# An antibody Fv at the surface of a Shewanella thioredoxin

The starting design was an antibody Fv set against a thiol-disulfide isomerase-like thioredoxin from Shewanella. All structures and binding outcomes here were computed, not measured.

Target sequence: MTLFRSLKLATVTLATSLILSLSAHASNFEKIPFEKTLFDQLQSQGNTVLIDVFAPWCPTCKKQQEVIGDYFAAHPDSEIKVLVVDFDEQPQWVKFFKAPRQSSLYLYKNGEQLWFSVAETREQKIFSALNSVSM

Starting design: VH: EVQLVESGGGLVQPGGSLRLSCAASGFTFDDYTMHWVRQAPGKGLEWVASIIVLFDITYYADSVKGRFTISADTSKNTAYLQMNSLRAEDTAVYYCAREDFDDPEITALDYWGQGTLVTVSS VL: DIQMTQSPSSLSASVGDRVTITCRASQSIHKALAWYQQKPGKAPKLLIYSASSLQSGVPSRFSGSRSGTDFTLTISSLQPEDFATYYCQQSLDILYTFGEGTKVEIK

The two are predicted to dock like this:
Amino acid sequence: MTLFRSLKLATVTLATSLILSLSAHASNFEKIPFEKTLFDQLQSQGNTVLIDVFAPWCPTCKKQQEVIGDYFAAHPDSEIKVLVVDFDEQPQWVKFFKAPRQSSLYLYKNGEQLWFSVAETREQKIFSALNSVSM
Amino acid sequence: EVQLVESGGGLVQPGGSLRLSCAASGFTFDDYTMHWVRQAPGKGLEWVASIIVLFDITYYADSVKGRFTISADTSKNTAYLQMNSLRAEDTAVYYCAREDFDDPEITALDYWGQGTLVTVSS
Amino acid sequence: DIQMTQSPSSLSASVGDRVTITCRASQSIHKALAWYQQKPGKAPKLLIYSASSLQSGVPSRFSGSRSGTDFTLTISSLQPEDFATYYCQQSLDILYTFGEGTKVEIK
């Protein structure tokens, strides 16, 4: 009985790892899965962090990542880190940021929230926010 | 007991202005998104504007953008709709409604006020 | 802009009938769909959220379902107090849209 449970757990883990690997290769900018320890480390080091509350079924979220990718293509020297909160699998971090829904975007620096939006897809608005923190 | 009480409706000429109020009680106002939804006589429901109270972030329907301004005063637990450049097609009952954003999987308007009538007529 | 096509626009049914109302979204909205009941001269009342979750205090004869972009409100056994207009509403984007409504008349 115990060995059978271990095999099922290993099978689920392998399938999950494969799915995550494919998703990572689809990005045209580095998307880092959110982890609280990493977020705290980046904040203590003075990095600017973009928090992207994302769901794969969310068309607005996909458009936002396209616009964000366009930003990094235009600003290859940007030091902004993008941490992706999984709306479905990381509800504790959705609640931590008090995100009202998927497609919430936050900019943080030095523990301070500098910008917040929901469902924003306009390039001018997103670029303006990302540029304002690089100064 | 949750209450939403709209006020400020009335008769106004085209081009005029009105300010609607939505006084909230019985819940933590900052935990909600507040909405204005209108209903023209004999017609369906139309979303007008929203404010995410905690973050002071606003959204508008295209039909009112540039003319209407939603705001909130957390010290009074009150949402407002400033309506400028009013048109005959703005004639409707205006409801305020709340959306619980503390649970992001619940995106519905779970409580509605009784509405206030705005009539725009020459 | 996400369009919600609601049908039928009206229907008549007898007490005890099963009533089905449908809404179709113009694009995927996941489960971000609510159903409201509005009686004449009254504010709308939430019945169903997240496509199929029953709001507290709503009778269990009301249910919601989803198949892709098609959403259904079902009243399993129509009661006299169910005379009302019913609206669906998408909530995927903050820019909310409603269906055109379905008026249910009791014979």
């Amino acid at each position: 009985m115990t060995l059978f449970r271990s095999l099922k757990l290993a099978t689920v883990t392998l399938a999950t790892s494969l799915i995550l690997s494919l998703s990572a290769h689809a990005s045209n900018f580095e998307k880092i899965p959110f982890e609280k320890t990493l977020f705290d480390q980046l904040q203590s080091q003075g990095n600017t962090v973009l928090i992207d509350v994302f769901a794969p079924w969310c068309p607005t979220c996909k458009k936002q990542q396209e616009v964000i990718g366009d930003y990094f293509a235009a600003h290859p020297d940007s030091e902004i880190k993008v941490l992706v909160v999984d709306f479905d699998e990381q509800p504790q971090w959705v609640k931590f940021f008090k995100a009202p829904r998927q497609s919430s975007l936050y900019l943080y620096k030095n523990g301070e929230q500098l910008w917040f939006s929901v469902a924003e897809t306009r390039e001018q608005k997103i670029f303006s926010a990302l540029n304002s923190v690089s100064m | 007991e949750v209450q939403l009480v709209e006020s400020g409706g009335g008769l106004v000429q085209p081009g005029g202005s009105l300010r609607l109020s939505c006084a909230a009680s019985g819940f933590t106002f900052d935990d909600y998104t507040m909405h204005w939804v209108r209903q023209a006589p004999g017609k369906g429901l139309e979303w007008v504007a929203s404010i995410i109270v905690l973050f002071d972030i606003t959204y508008y329907a295209d039909s009112v953008k540039g003319r209407f301004t939603i705001s909130a005063d957390t010290s009074k637990n009150t949402a407002y709709l400033q309506m400028n450049s009013l048109r005959a097609e703005d004639t409707a009952v205006y409801y305020c409604a709340r959306e619980d954003f503390d649970d992001p999987e619940i995106t519905a308007l779970d409580y509605w006020g009784q509405g206030t009538l705005v009539t725009v007529s020459s | 802009d996400i369009q919600m096509t609601q049908s039928p626009s009206s229907l008549s049914a007898s007490v005890g009938d099963r009533v089905t109302i449908t809404c179709r979204a113009s694009q995927s909205i996941h489960k971000a769909l609510a159903w409201y009941q509005q009686k004449p001269g009254k504010a709308p009342k939430l019945l169903i959220y997240s496509a199929s979750s029953l709001q507290s205090g709503v009778p269990s004869r009301f249910s919601g379902s989803r198949s892709g972009t098609d959403f259904t409100l079902t009243i399993s056994s129509l009661q006299p107090e169910d005379f009302a207009t019913y609206y669906c509403q998408q909530s995927l984007d903050i820019l909310y849209t409603f269906g055109e409504g379905t008026k249910v008349e009791i014979k």

Numbering is sequential along each chain. Binder residues are marked VH or VL, and the rest belong to the target.

CDR-H2 lay against the target's strand residues Phe116 and Val118, while CDR-H3 covered Phe87, Val94, Lys98 and Pro100. CDR-L1 and CDR-L3 met Trp57, and CDR-L3 gathered around Arg101, which also formed a salt bridge with VH Glu99.

## The target's strands and neighboring loops

The first variant was VH Tyr59→Val/VL Ser91→Tyr. The original tyrosine hydrogen-bonded to the Val118 backbone, and the serine's backbone to Arg101. The short version: binding was predicted to be far worse than at the start. No reliable pose emerged, so the contacts offered no explanation, although valine has no hydroxyl to supply the old bond.

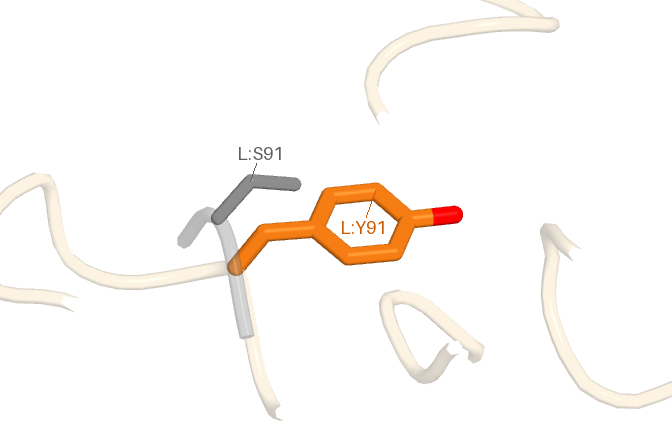
VL Ser91→Tyr, with the old side chain gray and the new one orange; target residues, blue in close-ups, are too distant to appear here. In every panel, a dashed line is a polar contact in that particular model; a bond that most other predictions lack is treated as absent in the text.

VH Phe55→Tyr/VH Glu105→Tyr changed a CDR-H2 ring resting on Phe116 and a CDR-H3 glutamate against Phe87. Per the model, the pair probably boosted affinity, and it was carried forward. VH Tyr55 kept Phe116 and added hydrogen bonds to Tyr106 and the Phe97 backbone. VH Tyr105 lay against Phe87 and Pro91 and bonded to the Phe87 backbone. Either tyrosine may have helped by combining packing with polar bonding.

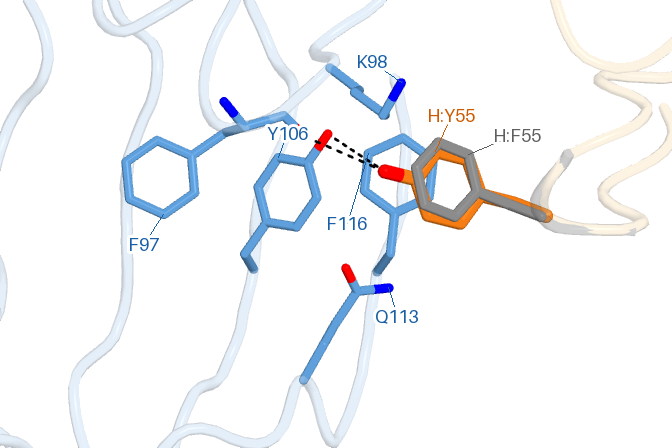
VH Phe55→Tyr beside target Phe97, Tyr106 and Phe116.

VH Ile57→Leu/VH Tyr105→Gly altered another neighbor of Phe116 and removed the new ring from Phe87 and Pro91. Against the best design so far, the predicted outcome was a gain, and both replacements stayed. The leucine spanned Phe116, Ser117 and Val118, while the glycine only grazed Phe87. VH Asp102 gained a salt bridge to Lys95 as VH Glu99 lost its own to Arg101. Broader strand coverage or a resettled CDR-H3 could have been responsible.

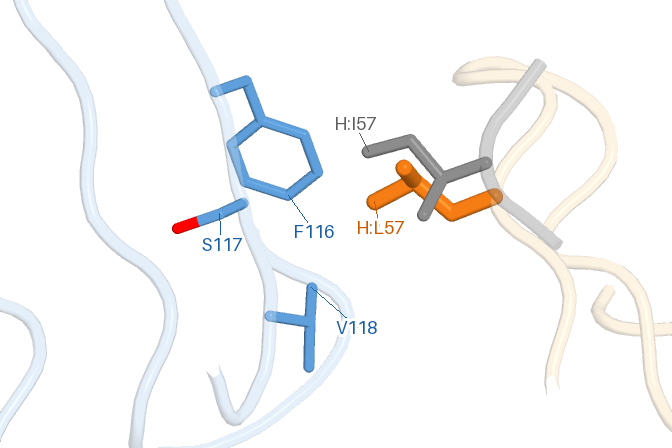
VH Ile57→Leu beside target Phe116, Ser117 and Val118.

## Around Pro100, Arg101 and Lys95

VH Phe101→Trp/VH Gly105→Tyr enlarged two CDR-H3 residues, one on Pro100 and one scarcely reaching Phe87. The variant likely ranked alongside the best design so far, and it was set aside. Tryptophan added Lys98 and tyrosine recovered its earlier contacts, but VH Tyr55 lost its bonds to Phe97 and Tyr106. Gains and losses may have cancelled.

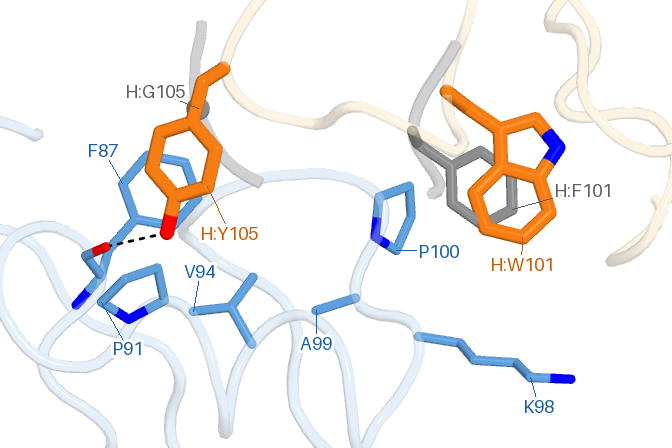
VH Phe101→Trp/VH Gly105→Tyr with target Phe87, Pro91, Lys98 and Pro100.

In CDR-L3, VL Leu92→Ile/VL Ile94→Val changed a leucine that touched Trp57 and Pro59 and bonded through its backbone to Arg101, plus an isoleucine against Arg101 and Ala119. This left modelled complex formation about the same and was not kept. VL Ile92 gave up Pro59 but added a backbone bond to Gln102, and the valine retained both partners, apparently an even exchange.

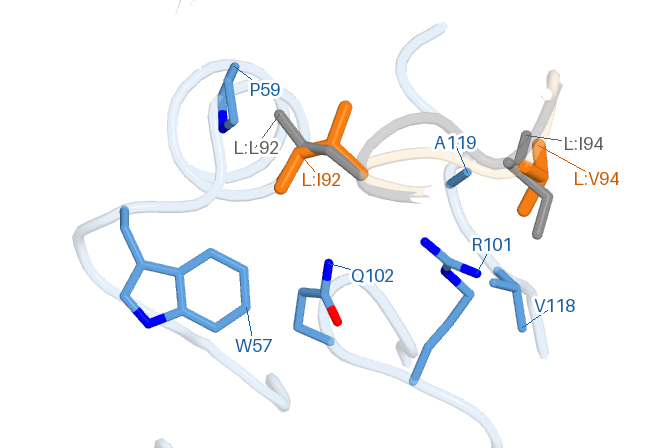
VL Leu92→Ile/VL Ile94→Val with target Trp57, Pro59, Arg101 and Ala119.

VH Leu57→Phe/VH Asp102→Thr replaced the leucine spanning Phe116 to Val118 and the aspartate paired with Lys95. The change decreased predicted affinity and was dropped. Phenylalanine covered the same residues, but threonine made no lasting contact, and VH Tyr55 left Tyr106. Losing the charge pair was a plausible cause.

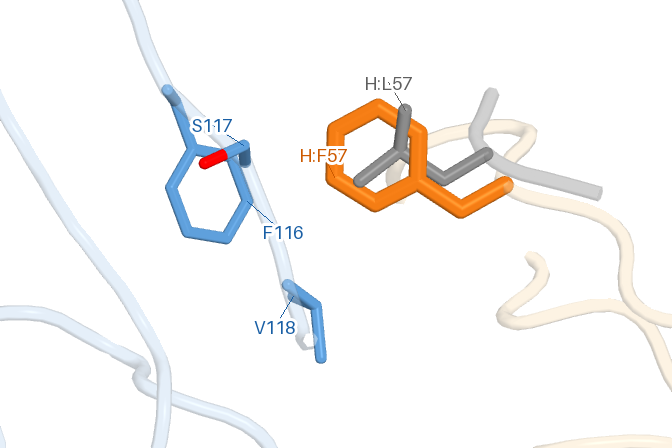
VH Leu57→Phe beside target Phe116, Ser117 and Val118.

VH Pro104→Asn/VL Leu92→Ile changed a proline seated on the helical residues Pro91, Val94 and Lys95, and the leucine on Trp57 and Pro59. In short, predicted binding was far worse. Asparagine made only glancing contacts, while the Lys95 salt bridge and two hydrogen bonds to Arg101 disappeared. Since VL Ile92 had been tolerated earlier, the likelier cause was removing the proline, whose ring may have braced CDR-H3.

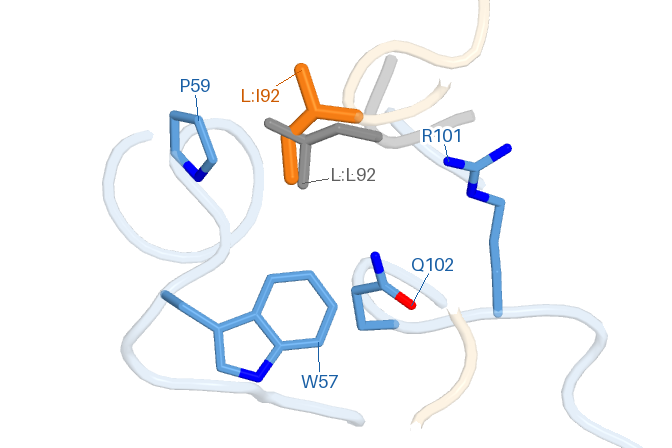
VL Leu92→Ile beside target Trp57, Pro59, Arg101 and Gln102.

VH Phe101→Leu/VL His30→Tyr exchanged the ring on Pro100 and a CDR-L1 histidine that both touched and hydrogen-bonded to Trp57. Per the model, affinity probably fell sharply. Both new side chains kept their packing partners, but the Trp57 bond, the Lys95 salt bridge and the VL Leu92 bond to Arg101 were lost. A restored salt bridge from VH Glu99 to Arg101 apparently could not compensate.

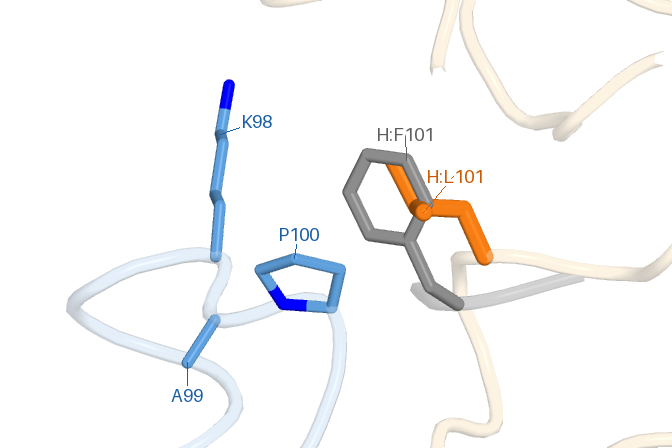
VH Phe101→Leu beside target Lys98, Ala99 and Pro100.

## The Phe116 and Trp57 patches

VH Tyr55→Val/VL Ile94→Gln came next. The tyrosine lay against Pro100, Tyr106 and Phe116, bonding to Tyr106 and the backbones of Phe97 and Lys98; the isoleucine touched Arg101 and Ala119. Against the best design so far, the computed outcome was a large loss. No dependable pose was available to explain it, though valine offers neither tyrosine's reach nor its hydroxyl.

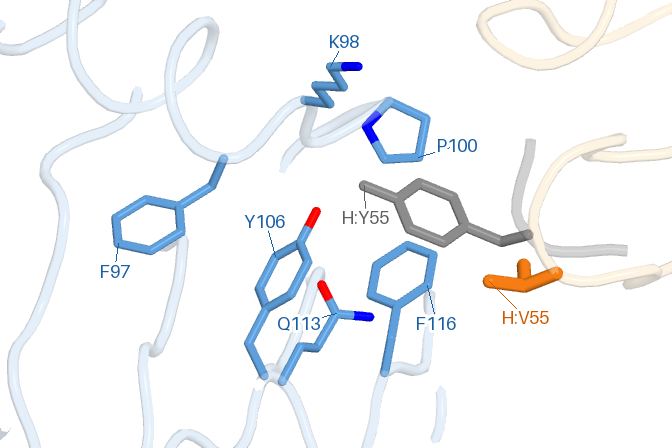
VH Tyr55→Val with target Phe97, Lys98, Tyr106 and Phe116.

VH Pro104→Ala/VL Leu92→Ser shrank the residues on the Pro91 to Lys95 stretch and on Trp57 and Pro59. The variant likely ranked far below the best design so far. Alanine kept Pro91 and Val94 but lost Lys95, whose salt bridge also broke. Serine retained only the backbone bond to Arg101. Reduced nonpolar coverage at both sites may have contributed.

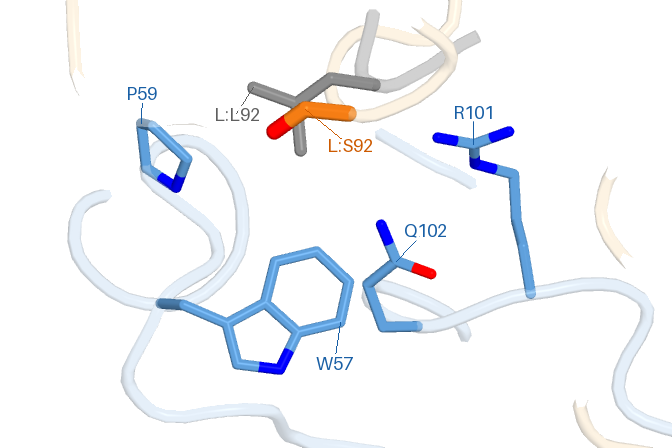
VL Leu92→Ser with target Trp57, Pro59, Arg101 and Gln102.

VH Tyr55→Asp/VL His30→Tyr replaced the ring among Pro100, Tyr106 and Phe116, and the histidine bonded to Trp57. This was predicted to disfavor complex formation strongly. The pose was too uncertain to read, but a short, charged side chain would be expected to suit that largely nonpolar patch poorly.

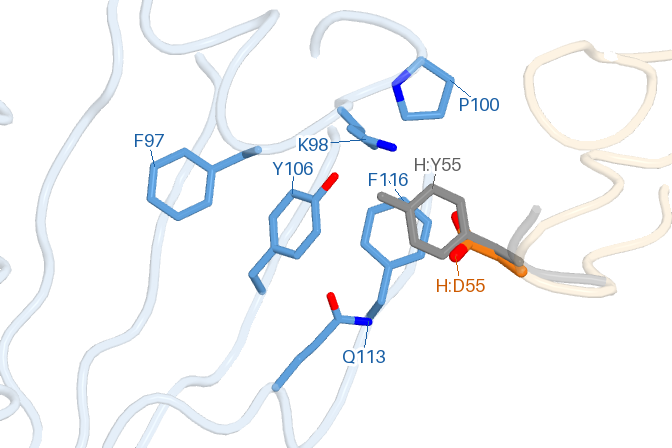
VH Tyr55→Asp, laid onto the earlier design's pose, with target Pro100, Tyr106 and Phe116.

VH Tyr55→Glu/VH Asp102→Gly changed the same tyrosine and the charged partner of Lys95. The change greatly decreased modelled affinity. Glutamate touched Phe116 and bonded to Gln113 but reproduced none of the tyrosine's hydrogen bonds, and glycine hardly reached Lys95. Two anchors seemed to have weakened together, despite a new salt bridge from VH Asp31 to Lys98.

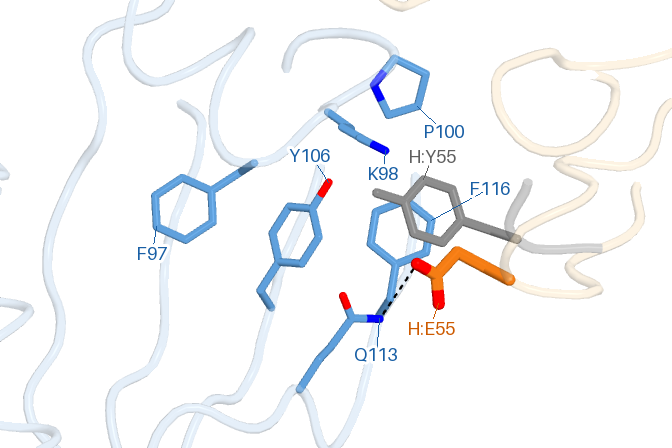
VH Tyr55→Glu with target Tyr106, Gln113 and Phe116.

VH Ile52→Val/VL Leu92→Phe shortened a CDR-H2 residue touching Pro100 and Val118 and enlarged the one on Trp57 and Pro59. The short version: binding was predicted to be much weaker. Phenylalanine preserved the leucine's contacts, but valine no longer reached Val118, VH Tyr59 lost its bond there, and VH Tyr55 left Pro100. This suggested a loosened CDR-H2, which either replacement could have caused.

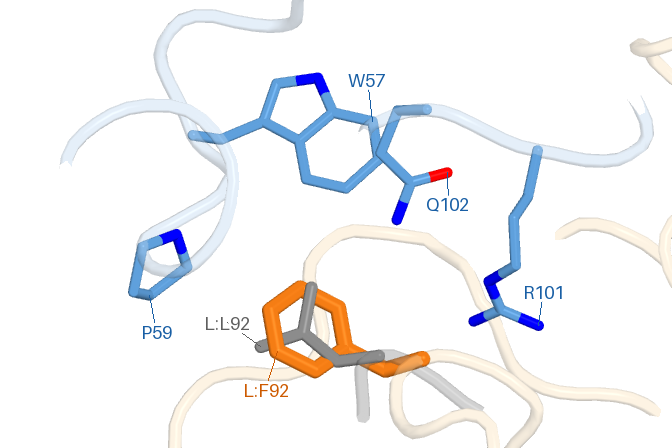
VL Leu92→Phe beside target Trp57, Pro59, Arg101 and Gln102.

## CDR-H3 and its neighbors

The best design so far still carried VH Tyr55, VH Leu57 and VH Gly105. On it, VH Phe101→Trp/VL Leu92→Ile changed the ring on Pro100 and the leucine on Trp57 and Pro59. Per the model, this probably raised affinity, and both were carried forward. Tryptophan spread across Lys98, Ala99 and Pro100, and isoleucine kept the leucine's contacts, though VH Tyr55 again lost two hydrogen bonds. The broader ring may have helped, but each replacement had appeared in a neutral variant, so context seemed to matter.

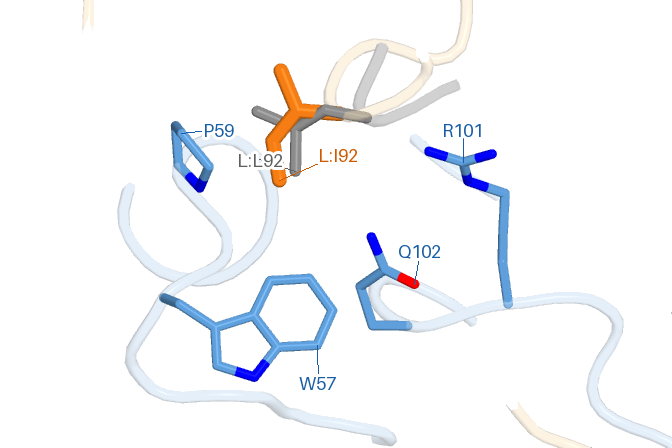
VL Leu92→Ile with target Trp57, Pro59, Arg101 and Gln102.

VH Pro104→Leu/VL Ile94→Val altered the proline on Pro91, Val94 and Lys95 and the isoleucine on Arg101 and Ala119. Relative to the best design so far, the predicted outcome was a loss. Both positions kept their partners, yet VH Asp102 lost its salt bridge and backbone bond to Lys95. Every variant lacking this proline had lost that bridge, consistent with a role in shaping the loop.

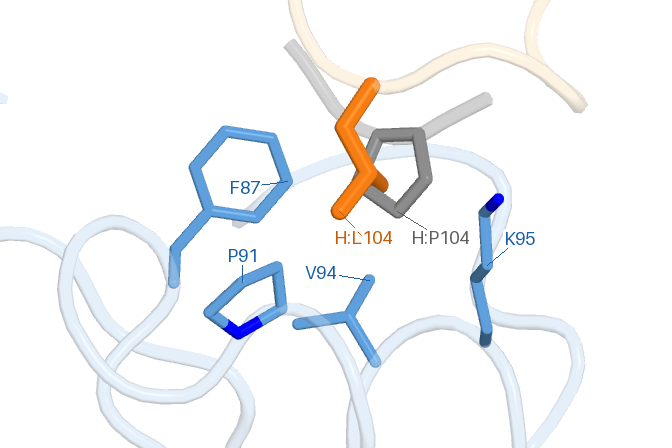
VH Pro104→Leu beside target Phe87, Pro91, Val94 and Lys95.

VH Tyr59→Met/VH Asp103→Ala replaced the tyrosine bonded to the Val118 backbone and an aspartate just brushing Lys95. The variant likely ranked far below the best design so far. Neither new residue held a stable contact, while VH Ile52 lost Val118 and VH Leu57 lost Phe116. The tyrosine may have pinned CDR-H2 to the strand.

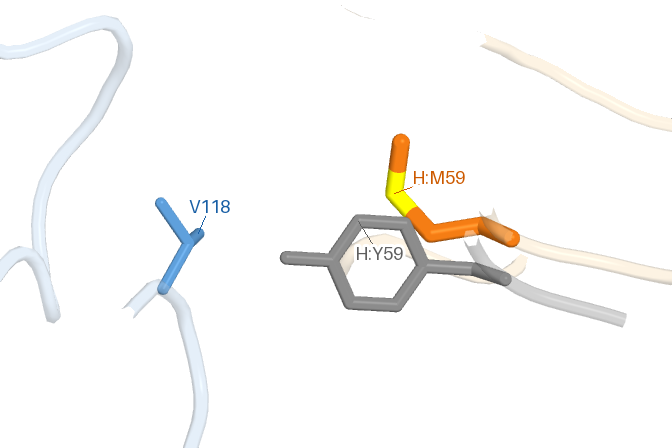
VH Tyr59→Met with target Val118.

## The whole interface

The best design overall carried VH Phe55→Tyr/VH Ile57→Leu/VH Phe101→Trp/VH Glu105→Gly/VL Leu92→Ile. It was predicted to bind far better than the start, with a confidently modelled interface.

Final design: VH: EVQLVESGGGLVQPGGSLRLSCAASGFTFDDYTMHWVRQAPGKGLEWVASIIVLYDLTYYADSVKGRFTISADTSKNTAYLQMNSLRAEDTAVYYCAREDWDDPGITALDYWGQGTLVTVSS VL: DIQMTQSPSSLSASVGDRVTITCRASQSIHKALAWYQQKPGKAPKLLIYSASSLQSGVPSRFSGSRSGTDFTLTISSLQPEDFATYYCQQSIDILYTFGEGTKVEIK

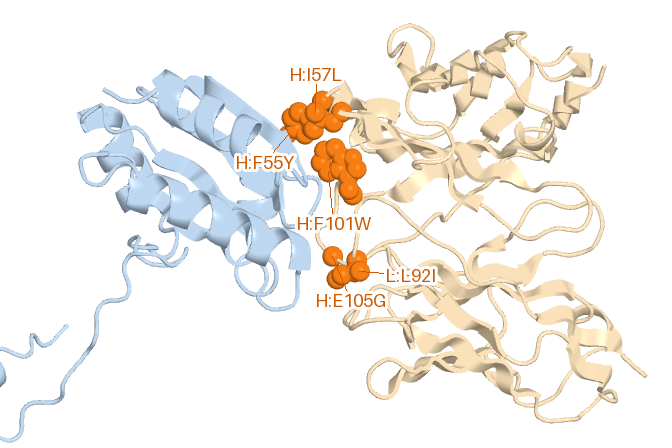
The final complex, with the target pale blue, the binder pale orange and side chains differing from the start as orange spheres.

Around the target's Phe116 and Val118, the predictions favored hydrogen-bonding tyrosines at VH 55 and VH 59, with aliphatic support from VH Ile52 and VH Leu57. In CDR-H3 they favored a large aromatic at VH 101 over Pro100, aspartate at VH 102 for Lys95, and proline at VH 104; VH 105 needed no side chain. Around Trp57 and Arg101 they favored VL His30, branched nonpolar residues at VL 92 and VL 94, and hydrogen bonds from CDR-L3 to the arginine.

Because replacements came in pairs, these individual preferences remained inferences. The predictions argued against small or acidic residues at VH 55, removing the VH Tyr59 hydroxyl, thinning the packing on Trp57 or Val118, and loop changes that separated VH Asp102 from Lys95.